# Single-residue changes in a nanobody against a cellobiose-specific IIA component

The target is the cellobiose-specific IIA component of the PTS system from Mycoplasmatota.

Target sequence: MAKTWNFEEISFTIIAFAGEAKGHAMGAINAAKNGRFEEAENLIEEAEKSILTAEKTHMDIVSAEAGGEKITFPILFIHAEDQLLTTQTIILLAKEFIDVYKKIGK

Starting nanobody, numbered sequentially along the chain: ELQLVESGGGLVQAGGSLTVSCAASGRIDEVDSLGWSRQAPGKERELVAVILQTGYAYYADTVKGRFTISRDNAKNTLYLQMNSLKPEDTAMYYCAAYDFGGGFTSYWGQGTQVTVSG

Predicted structure:
């Protein structure tokens, strides 16, 4: 039986979680720039918590399609996915920036 | 399980403001996100805004800058502040809650009518 996916609601929620995570990751870079390394690490942890729900939701949809459900994607869902993936990259780079600031500043 | 009841709709002049509310029967801090949708006569229901437990929000482009979604976890209440209202905002406004655990589950209210004249 086909499952009804409410992609608009899913997409808005993914975009919100990714946006929150991005804010935390950018905040972590700024904290590290100013030598507040414990704060920077805490903000990375918050960024990873925020994006986790979006990542799990993405996998649920992939699993449903792989299992044979026919899924039609609105453009809004594609935008939600690009926000998720670009934010994952930003988190990885923020961790590298923290390491750099630790090495050059102290 | 979670029951949602909207209130605060009514008639308002174009350019005016109105706040609609949504009272929940259970704890709203136990769902992944809350939202407002709207449906104009003869049109498909569209999402207006969602808000996370943390207060982070995302809006449809058609309302961004004019509408503000907010939540009061202590009162189990969701709000939508609507400013600079346009006739195009005339619709039945629905409160919703979304839970992503084990799939996607949504809970919906019965709606409150907002009519923008002029």
């Amino acid at each position: 039986m086909a499952k009804t996916w409410n992609f608009e609601e899913i997409s808005f929620t993914i975009i919100a979680f990714a946006g929150e995570a991005k804010g935390h990751a950018m905040g972590a870079i700024n904290a590290a720039k100013n030598g507040r390394f414990e704060e920077a690490e805490n903000l990375i942890e918050e960024a990873e918590k925020s994006i986790l729900t979006a990542e799990k939701t993405h996998m649920d949809i992939v699993s449903a399609e792989a299992g044979g459900e026919k899924i039609t994607f609105p453009i809004l869902f594609i935008h939600a996915e690009d926000q998720l993936l670009t934010t994952q990259t930003i988190i990885l780079l923020a961790k590298e920036f923290i390491d750099v600031y630790k090495k050059i500043g102290k | 399980e979670l029951q949602l009841v909207e209130s605060g709709g009514g008639l308002v002049q174009a350019g005016g403001s109105l706040t609609v509310s949504c009272a929940a029967s259970g704890r709203i801090d136990e769902v992944d996100s809350l939202g407002w949708s709207r449906q104009a006569p003869g049109k498909e229901r569209e999402l207006v805004a969602v808000i996370l437990q943390t207060g982070y929000a995302y809006y449809a482009d058609t309302v961004k800058g004019r509408f503000t979604i907010s939540r009061d976890n202590a009162k189990n209440t969701l709000y939508l502040q609507m400013n600079s209202l346009k006739p195009e905002d005339t619709a039945m406004y629905y409160c919703a809650a979304y839970d992503f655990g084990g799939g996607f589950t949504s809970y919906w209210g019965q709606g409150t009518q907002v009519t923008v004249s002029g």

All structures and binding effects described here are computed, not measured.

## 1. Tyrosine 56 to arginine

Once tyrosine 56 in the binder's CDR2 is changed to arginine, predicted affinity is much lower. The tyrosine lies against target Ala16, Gly19 and Glu20, whereas the variant cannot be placed reliably on the target. Arginine could in principle pair with the glutamate, but a flat ring probably suits the shallow helical surface at alanine and glycine better. The starting design remains the baseline.

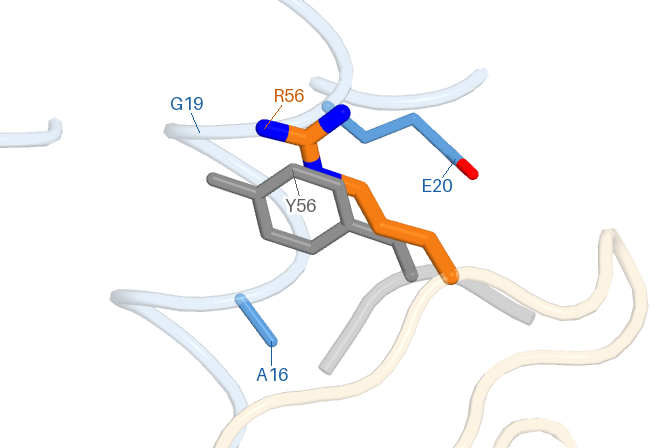
Binder tyrosine 56 (gray, old) to arginine (orange, new), with target Ala16, Gly19 and Glu20 in blue. Here and below, any dashes link polar atoms that lie close in one sampled model; a bond that most other predictions lack is treated as absent in the text.

## 2. Glycine 103 to tryptophan

The predicted effect on binding of changing glycine 103 to tryptophan is unfavorable. This CDR3 glycine only grazes target Lys3 and Asp60, and no dependable bound structure emerges with tryptophan. The loop may need glycine's flexibility or lack room for a large ring. Glycine stays.

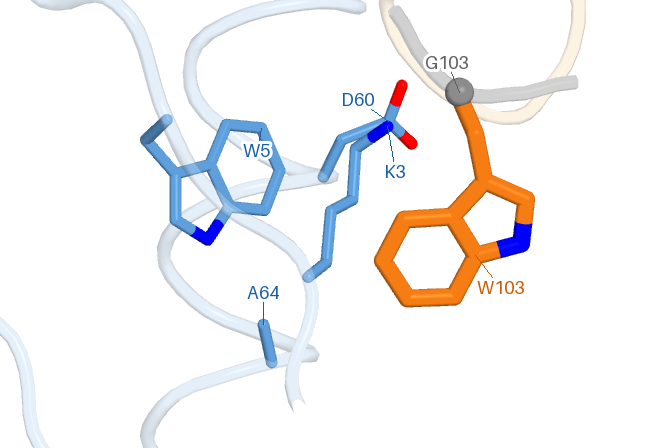
Glycine 103 to tryptophan, near target Lys3, Trp5, Asp60 and Ala64.

## 3. Leucine 52 to isoleucine

In the leucine 52 to isoleucine variant, modelled interaction with the target is essentially unaffected. Either CDR2 side chain rests on target Ala16, Phe17 and Glu20, consistent with their equal size and similar hydrophobicity. Binder Ser33 gains packing against target Thr13, while binder Tyr58 and Trp108 lose theirs against target Ala16 and Glu9, respectively. The change is not kept.

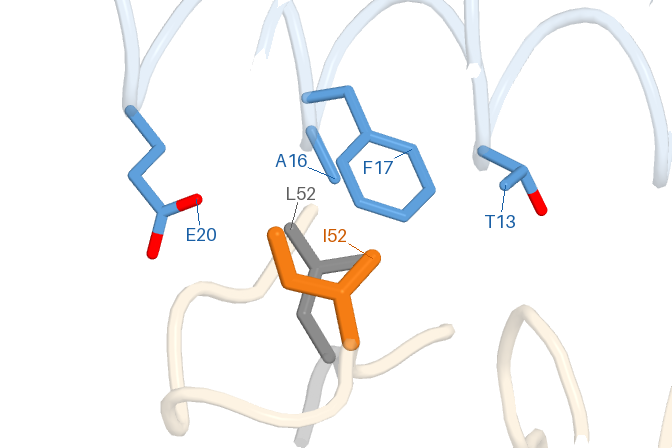
Leucine 52 to isoleucine, beside target Thr13, Ala16, Phe17 and Glu20.

## 4. Phenylalanine 104 to valine

With phenylalanine 104 changed to valine, affinity is expected to be lower. The CDR3 ring makes a hydrophobic contact with target Ile10, and the valine variant's position on the target is uncertain. Valine is also nonpolar, but may be too short to cover the same surface. The baseline stands.

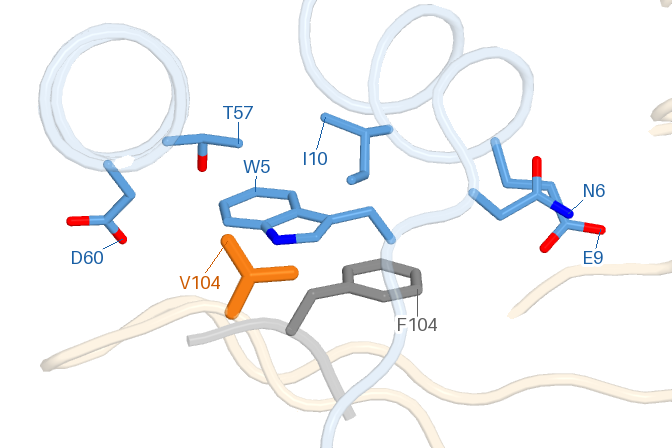
Phenylalanine 104 to valine, with target residues including Glu9, Ile10 and Thr57.

## 5. Tyrosine 98 to phenylalanine

The computed effect of changing tyrosine 98 to phenylalanine is favorable for binding. Both rings sit against target Glu9 from CDR3, so the contacts do not explain the gain. One possibility is that removing the hydroxyl avoids the cost of partly burying a polar group without a partner. This variant becomes the baseline.

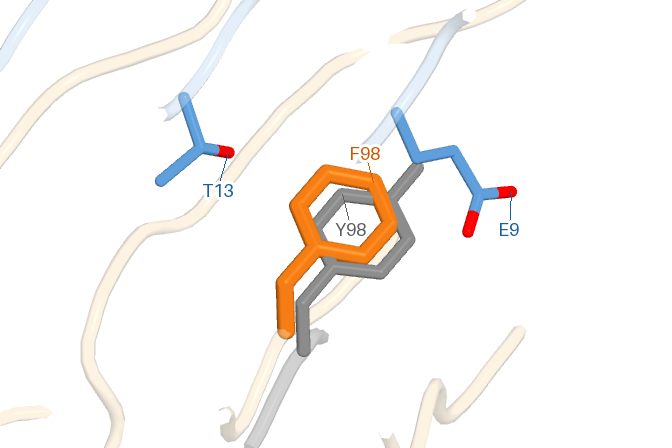
Tyrosine 98 to phenylalanine, next to target Glu9 and Thr13.

## 6. Phenylalanine 100 to tyrosine

In the phenylalanine 100 to tyrosine variant, predicted interaction is strongly disfavored. In the baseline, this CDR3 ring contacts target Ile10, Thr13 and Thr53. Tyrosine keeps only Thr13, to which it adds a hydrogen bond, while binder Ser33 loses its own bond to that threonine. Accommodating the hydroxyl appears to displace the ring at a cost the new bond does not repay. The change is dropped.

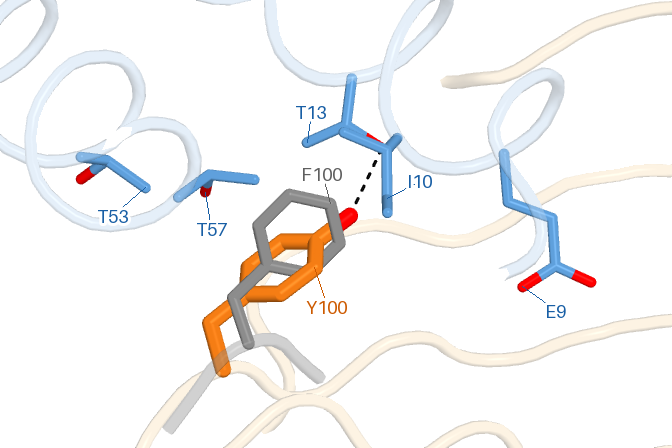
Phenylalanine 100 to tyrosine, among target Glu9, Ile10, Thr13, Thr53 and Thr57.

## 7. Phenylalanine 100 to histidine

Once phenylalanine 100 is changed to histidine, predicted affinity is higher. Histidine gives up target Ile10 but hydrogen-bonds to target Thr13 and Thr57 and packs against Thr13, Phe17 and Thr53. A compact ring with polar nitrogens plausibly fits this threonine-rich patch better than nonpolar phenylalanine or the longer tyrosine.

Nearby, binder Ser33 trades its hydrogen bond to target Thr13 for contact with Phe17, binder Phe98 reaches target Thr13, and binder Gly103 forms a backbone hydrogen bond to target Lys3. The new baseline carries both Phe98 and His100.

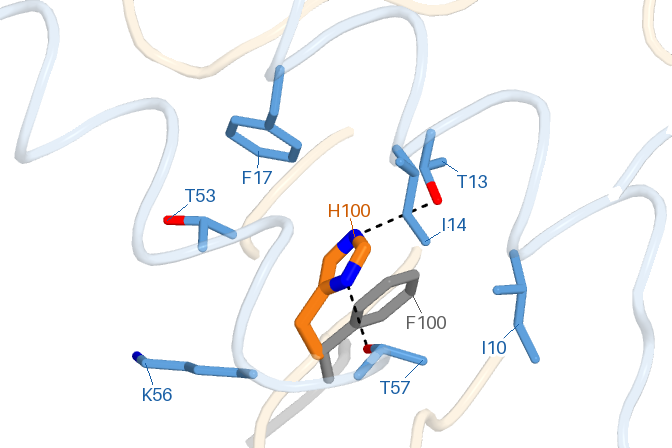
Phenylalanine 100 to histidine, with target residues including Thr13, Phe17, Thr53 and Thr57.

## 8. Leucine 52 to tyrosine

The modelled effect on binding of changing leucine 52 to tyrosine is strongly unfavorable. Leucine fits against target Ala16, Phe17 and Glu20, but the tyrosine variant yields no trustworthy complex. Since isoleucine is tolerated in the starting design, the larger, rigid ring is the likely problem. Leucine is retained.

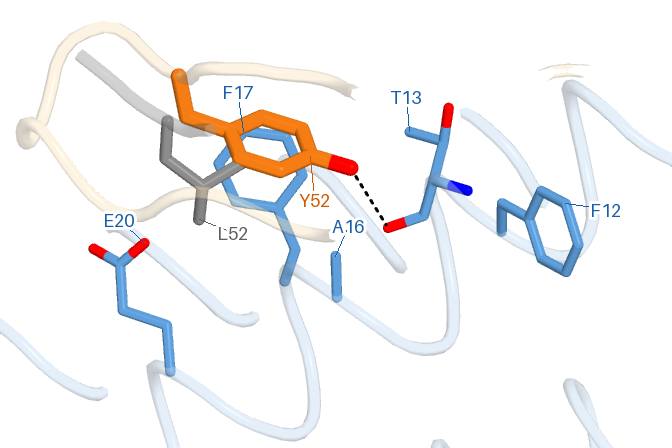
Leucine 52 to tyrosine, near target Phe12, Thr13, Ala16, Phe17 and Glu20.

## 9. Phenylalanine 98 to lysine

In the phenylalanine 98 to lysine variant, computed interaction is heavily disfavored. The ring lies against target Glu9 and Thr13, and with lysine the binding mode is unresolved. Although lysine could complement the glutamate's charge, its flexible chain probably cannot replace the ring's packing. The baseline is unchanged.

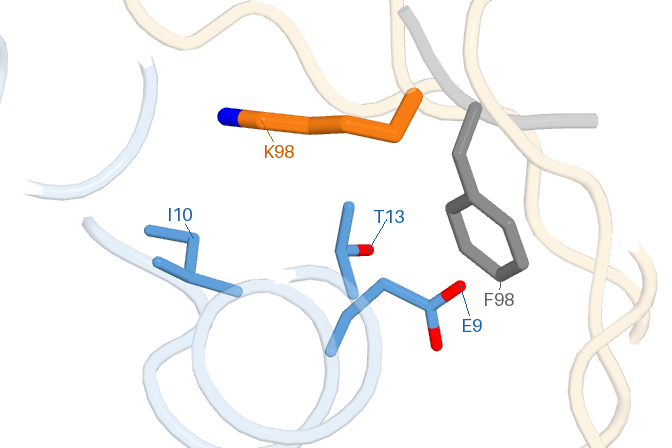
Phenylalanine 98 to lysine, beside target Glu9, Ile10 and Thr13.

## 10. Leucine 52 to phenylalanine

With leucine 52 changed to phenylalanine, expected affinity is much lower. No reliable structure shows what becomes of the contacts with target Ala16, Phe17 and Glu20. The similar result for tyrosine suggests that ring bulk, with or without a hydroxyl, is what this site resists. Leucine again stays.

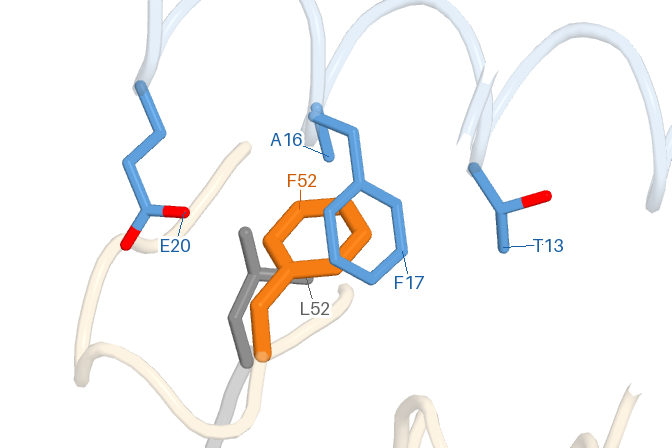
Leucine 52 to phenylalanine, superimposed on the baseline's pose, with target Thr13, Ala16, Phe17 and Glu20.

## 11. Valine 50 to proline

Changing valine 50 to proline has a strongly unfavorable predicted effect on binding. This CDR2 valine touches target Phe12, and the proline variant has no well-defined placement. Proline restricts the backbone and lacks an amide hydrogen, so it may distort the strand that supports neighboring contacts. The change is discarded.

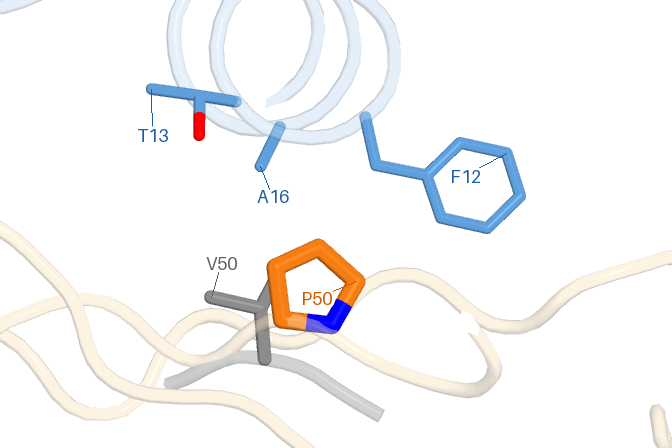
Valine 50 to proline, near target Phe12, Thr13 and Ala16.

## 12. Tyrosine 56 to aspartate

In the tyrosine 56 to aspartate variant, modelled interaction is disfavored. Aspartate loses target Ala16 and Gly19 and remains against Glu20, bringing like charges close together. Binder His100 also loses its packing against target Thr13. Reduced surface coverage and repulsion probably both contribute, and the baseline keeps tyrosine.

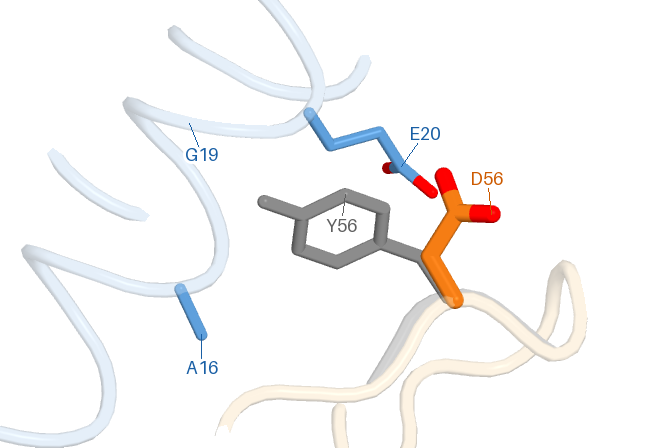
Tyrosine 56 to aspartate, opposite target Ala16, Gly19 and Glu20.

## 13. Phenylalanine 98 to arginine

Once phenylalanine 98 is changed to arginine, computed affinity is lower. Arginine packs against target Glu9 and forms a salt bridge with it, but no longer touches Thr13. The backbone hydrogen bond from binder Leu47 to target Glu8 disappears, as does the bond from binder Trp108 to target Glu9. The charge pair seems insufficient to offset these losses, and the change is not kept.

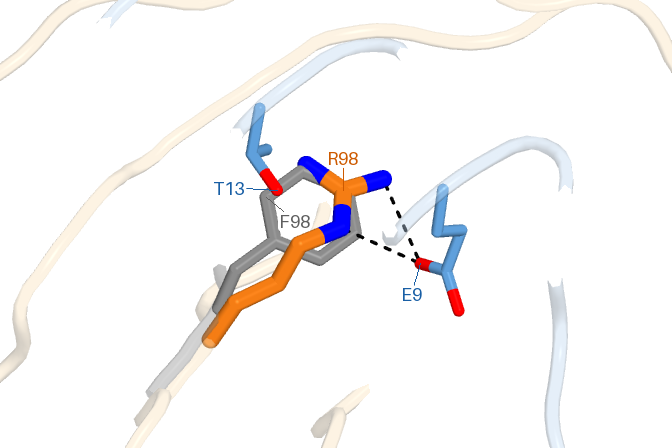
Phenylalanine 98 to arginine, with target Glu9 and Thr13.

## 14. Phenylalanine 98 to asparagine

The expected effect on binding of changing phenylalanine 98 to asparagine is strongly unfavorable. The ring's contacts with target Glu9 and Thr13 give way to a complex too uncertain to interpret. Together with the tyrosine, lysine and arginine results, this suggests a preference for a large, wholly nonpolar side chain. Phenylalanine remains.

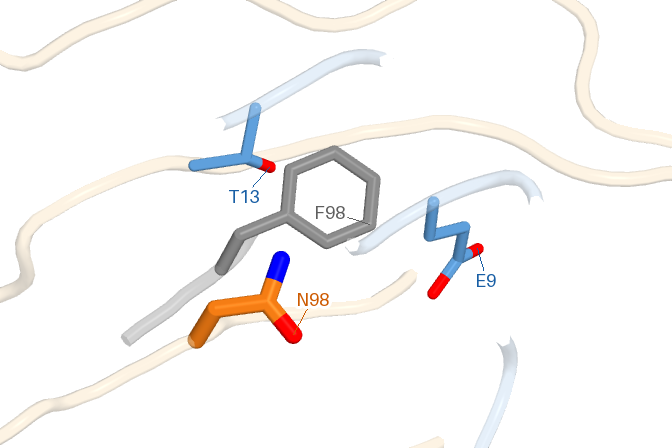
Phenylalanine 98 to asparagine, alongside target Glu9 and Thr13.

## 15. Tyrosine 56 to asparagine

In the tyrosine 56 to asparagine variant, predicted interaction is disfavored. Asparagine hydrogen-bonds to target Glu20, and binder His100 gains a bond to the backbone of target Thr53, but the packing across target Ala16, Gly19 and Glu20 is lost. Because a neutral replacement also falls short, the missing ring is the likeliest common cause at this position. The baseline holds.

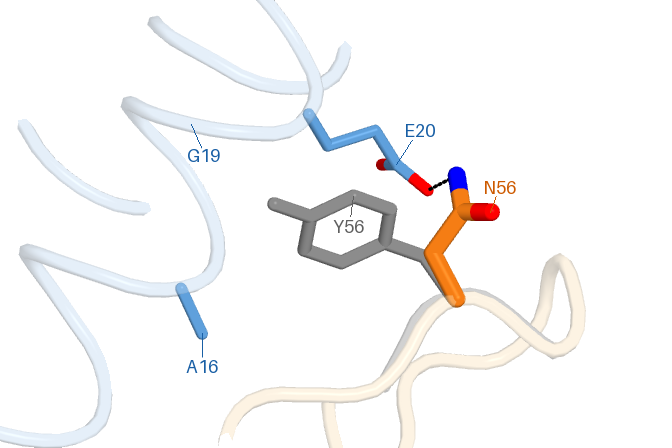
Tyrosine 56 to asparagine, beside target Ala16, Gly19 and Glu20.

## 16. Serine 33 to threonine

With serine 33 in CDR1 changed to threonine, modelled affinity is lower. Serine rests against target Phe17, whereas threonine only brushes Thr13 and Phe17. Binder Asp32 loses contact with target Thr53, and binder Gly103 and Trp108 lose their hydrogen bonds to target Lys3 and Glu9. The added methyl group may shift how the binder sits. Serine is kept.

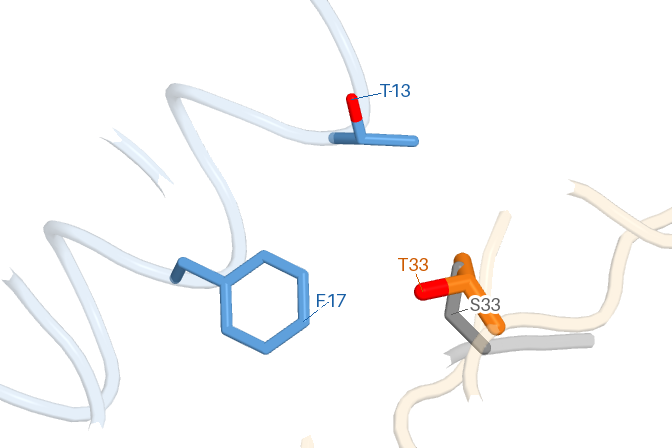
Serine 33 to threonine, near target Thr13 and Phe17.

## 17. Tyrosine 58 to phenylalanine

The computed effect on binding of changing tyrosine 58 to phenylalanine is roughly neutral. Both CDR2 rings cover target Phe12, Ile15 and Ala16, which suggests that the hydroxyl adds little on this hydrophobic patch. The baseline retains tyrosine.

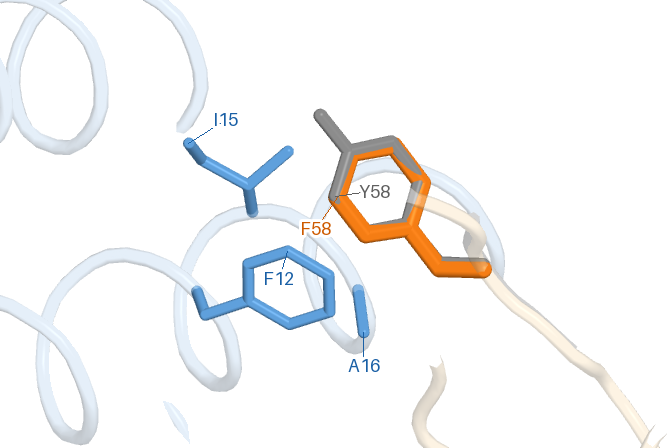
Tyrosine 58 to phenylalanine, with target Phe12, Ile15 and Ala16.

## 18. Aspartate 32 to isoleucine

In the aspartate 32 to isoleucine variant, interaction is expected to be strongly disfavored. This CDR1 aspartate contacts target Phe17 and Thr53, and the variant finds no convincing bound arrangement. Those contacts do not explain the loss, since isoleucine could suit a phenylalanine neighbor. Aspartate may instead help shape the loop, and it stays in the baseline.

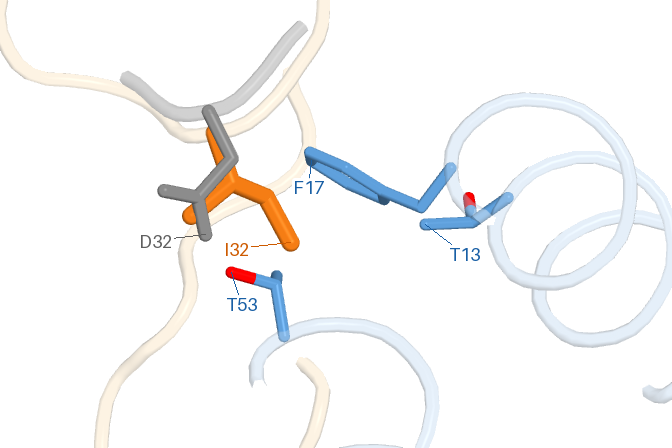
Aspartate 32 to isoleucine, near target Thr13, Phe17 and Thr53.

## 19. Phenylalanine 104 to leucine

Once phenylalanine 104 is changed to leucine, predicted affinity is much lower. Leucine keeps the contacts with target Glu9 and Ile10 but does not reach Thr57. Binder Asp32, Ala60 and Phe98 also lose their packing against target Thr53, Phe12 and Thr13, respectively. As with valine, a smaller aliphatic group appears unable to stand in for the ring. The change is not adopted.

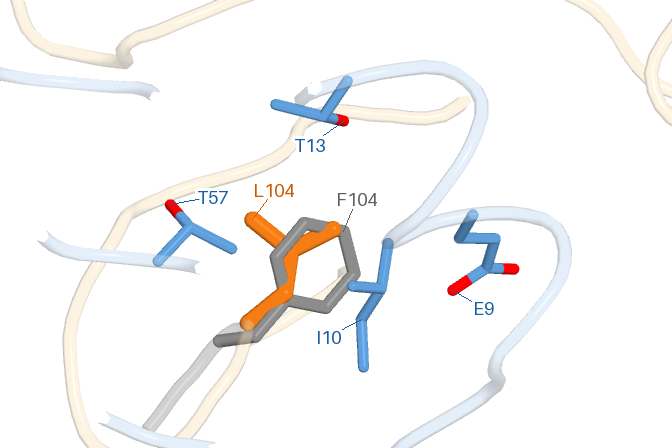
Phenylalanine 104 to leucine, among target Glu9, Ile10, Thr13 and Thr57.

## The final design and what the target favors

The best design is variant 7, which combines tyrosine 98 to phenylalanine with phenylalanine 100 to histidine. Its predicted binding is far better than that of the starting design, and confidence in its modelled interface is moderate.

Final sequence: ELQLVESGGGLVQAGGSLTVSCAASGRIDEVDSLGWSRQAPGKERELVAVILQTGYAYYADTVKGRFTISRDNAKNTLYLQMNSLKPEDTAMYYCAAFDHGGGFTSYWGQGTQVTVSG

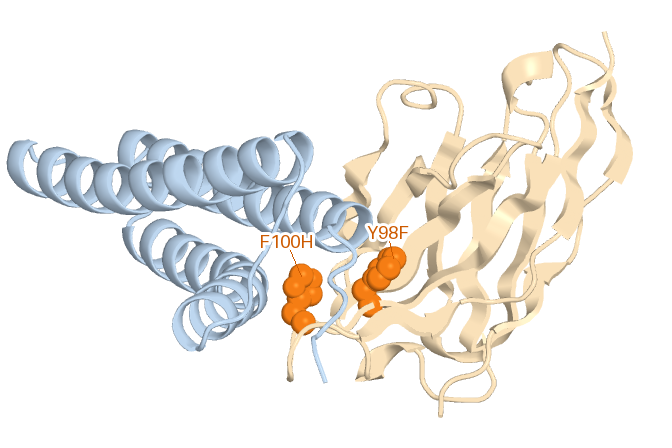
The final complex, with the target in pale blue, the binder in pale orange and the changed side chains, Phe98 and His100, as orange spheres.

The predictions favor a binder that covers the target's helical face from Glu8 to Glu20 and reaches across to target Thr53 and Thr57. In the binder's CDR3, they favor a nonpolar ring at 98, a compact hydrogen-bonding ring at 100 among the target's threonines, glycine at 103 and phenylalanine at 104.

In CDR2, the preference is for valine at 50, a medium aliphatic side chain at 52, tyrosine at 56 over target Ala16 and Gly19, and either tyrosine or phenylalanine at 58. In CDR1, Asp32 and Ser33 each outperform the one alternative tried. Binder Leu47, Thr54, Ala60, Ser106 and Trp108 also contact the target, but their preferences are untested.

The predictions argue against aromatic bulk at binder position 52, proline at 50, tyrosine at 100, tryptophan at 103 and smaller aliphatic groups at 104. They also disfavor trading the rings at 56 and 98 for charged or small polar groups, even where that gains a hydrogen bond or salt bridge to a target glutamate.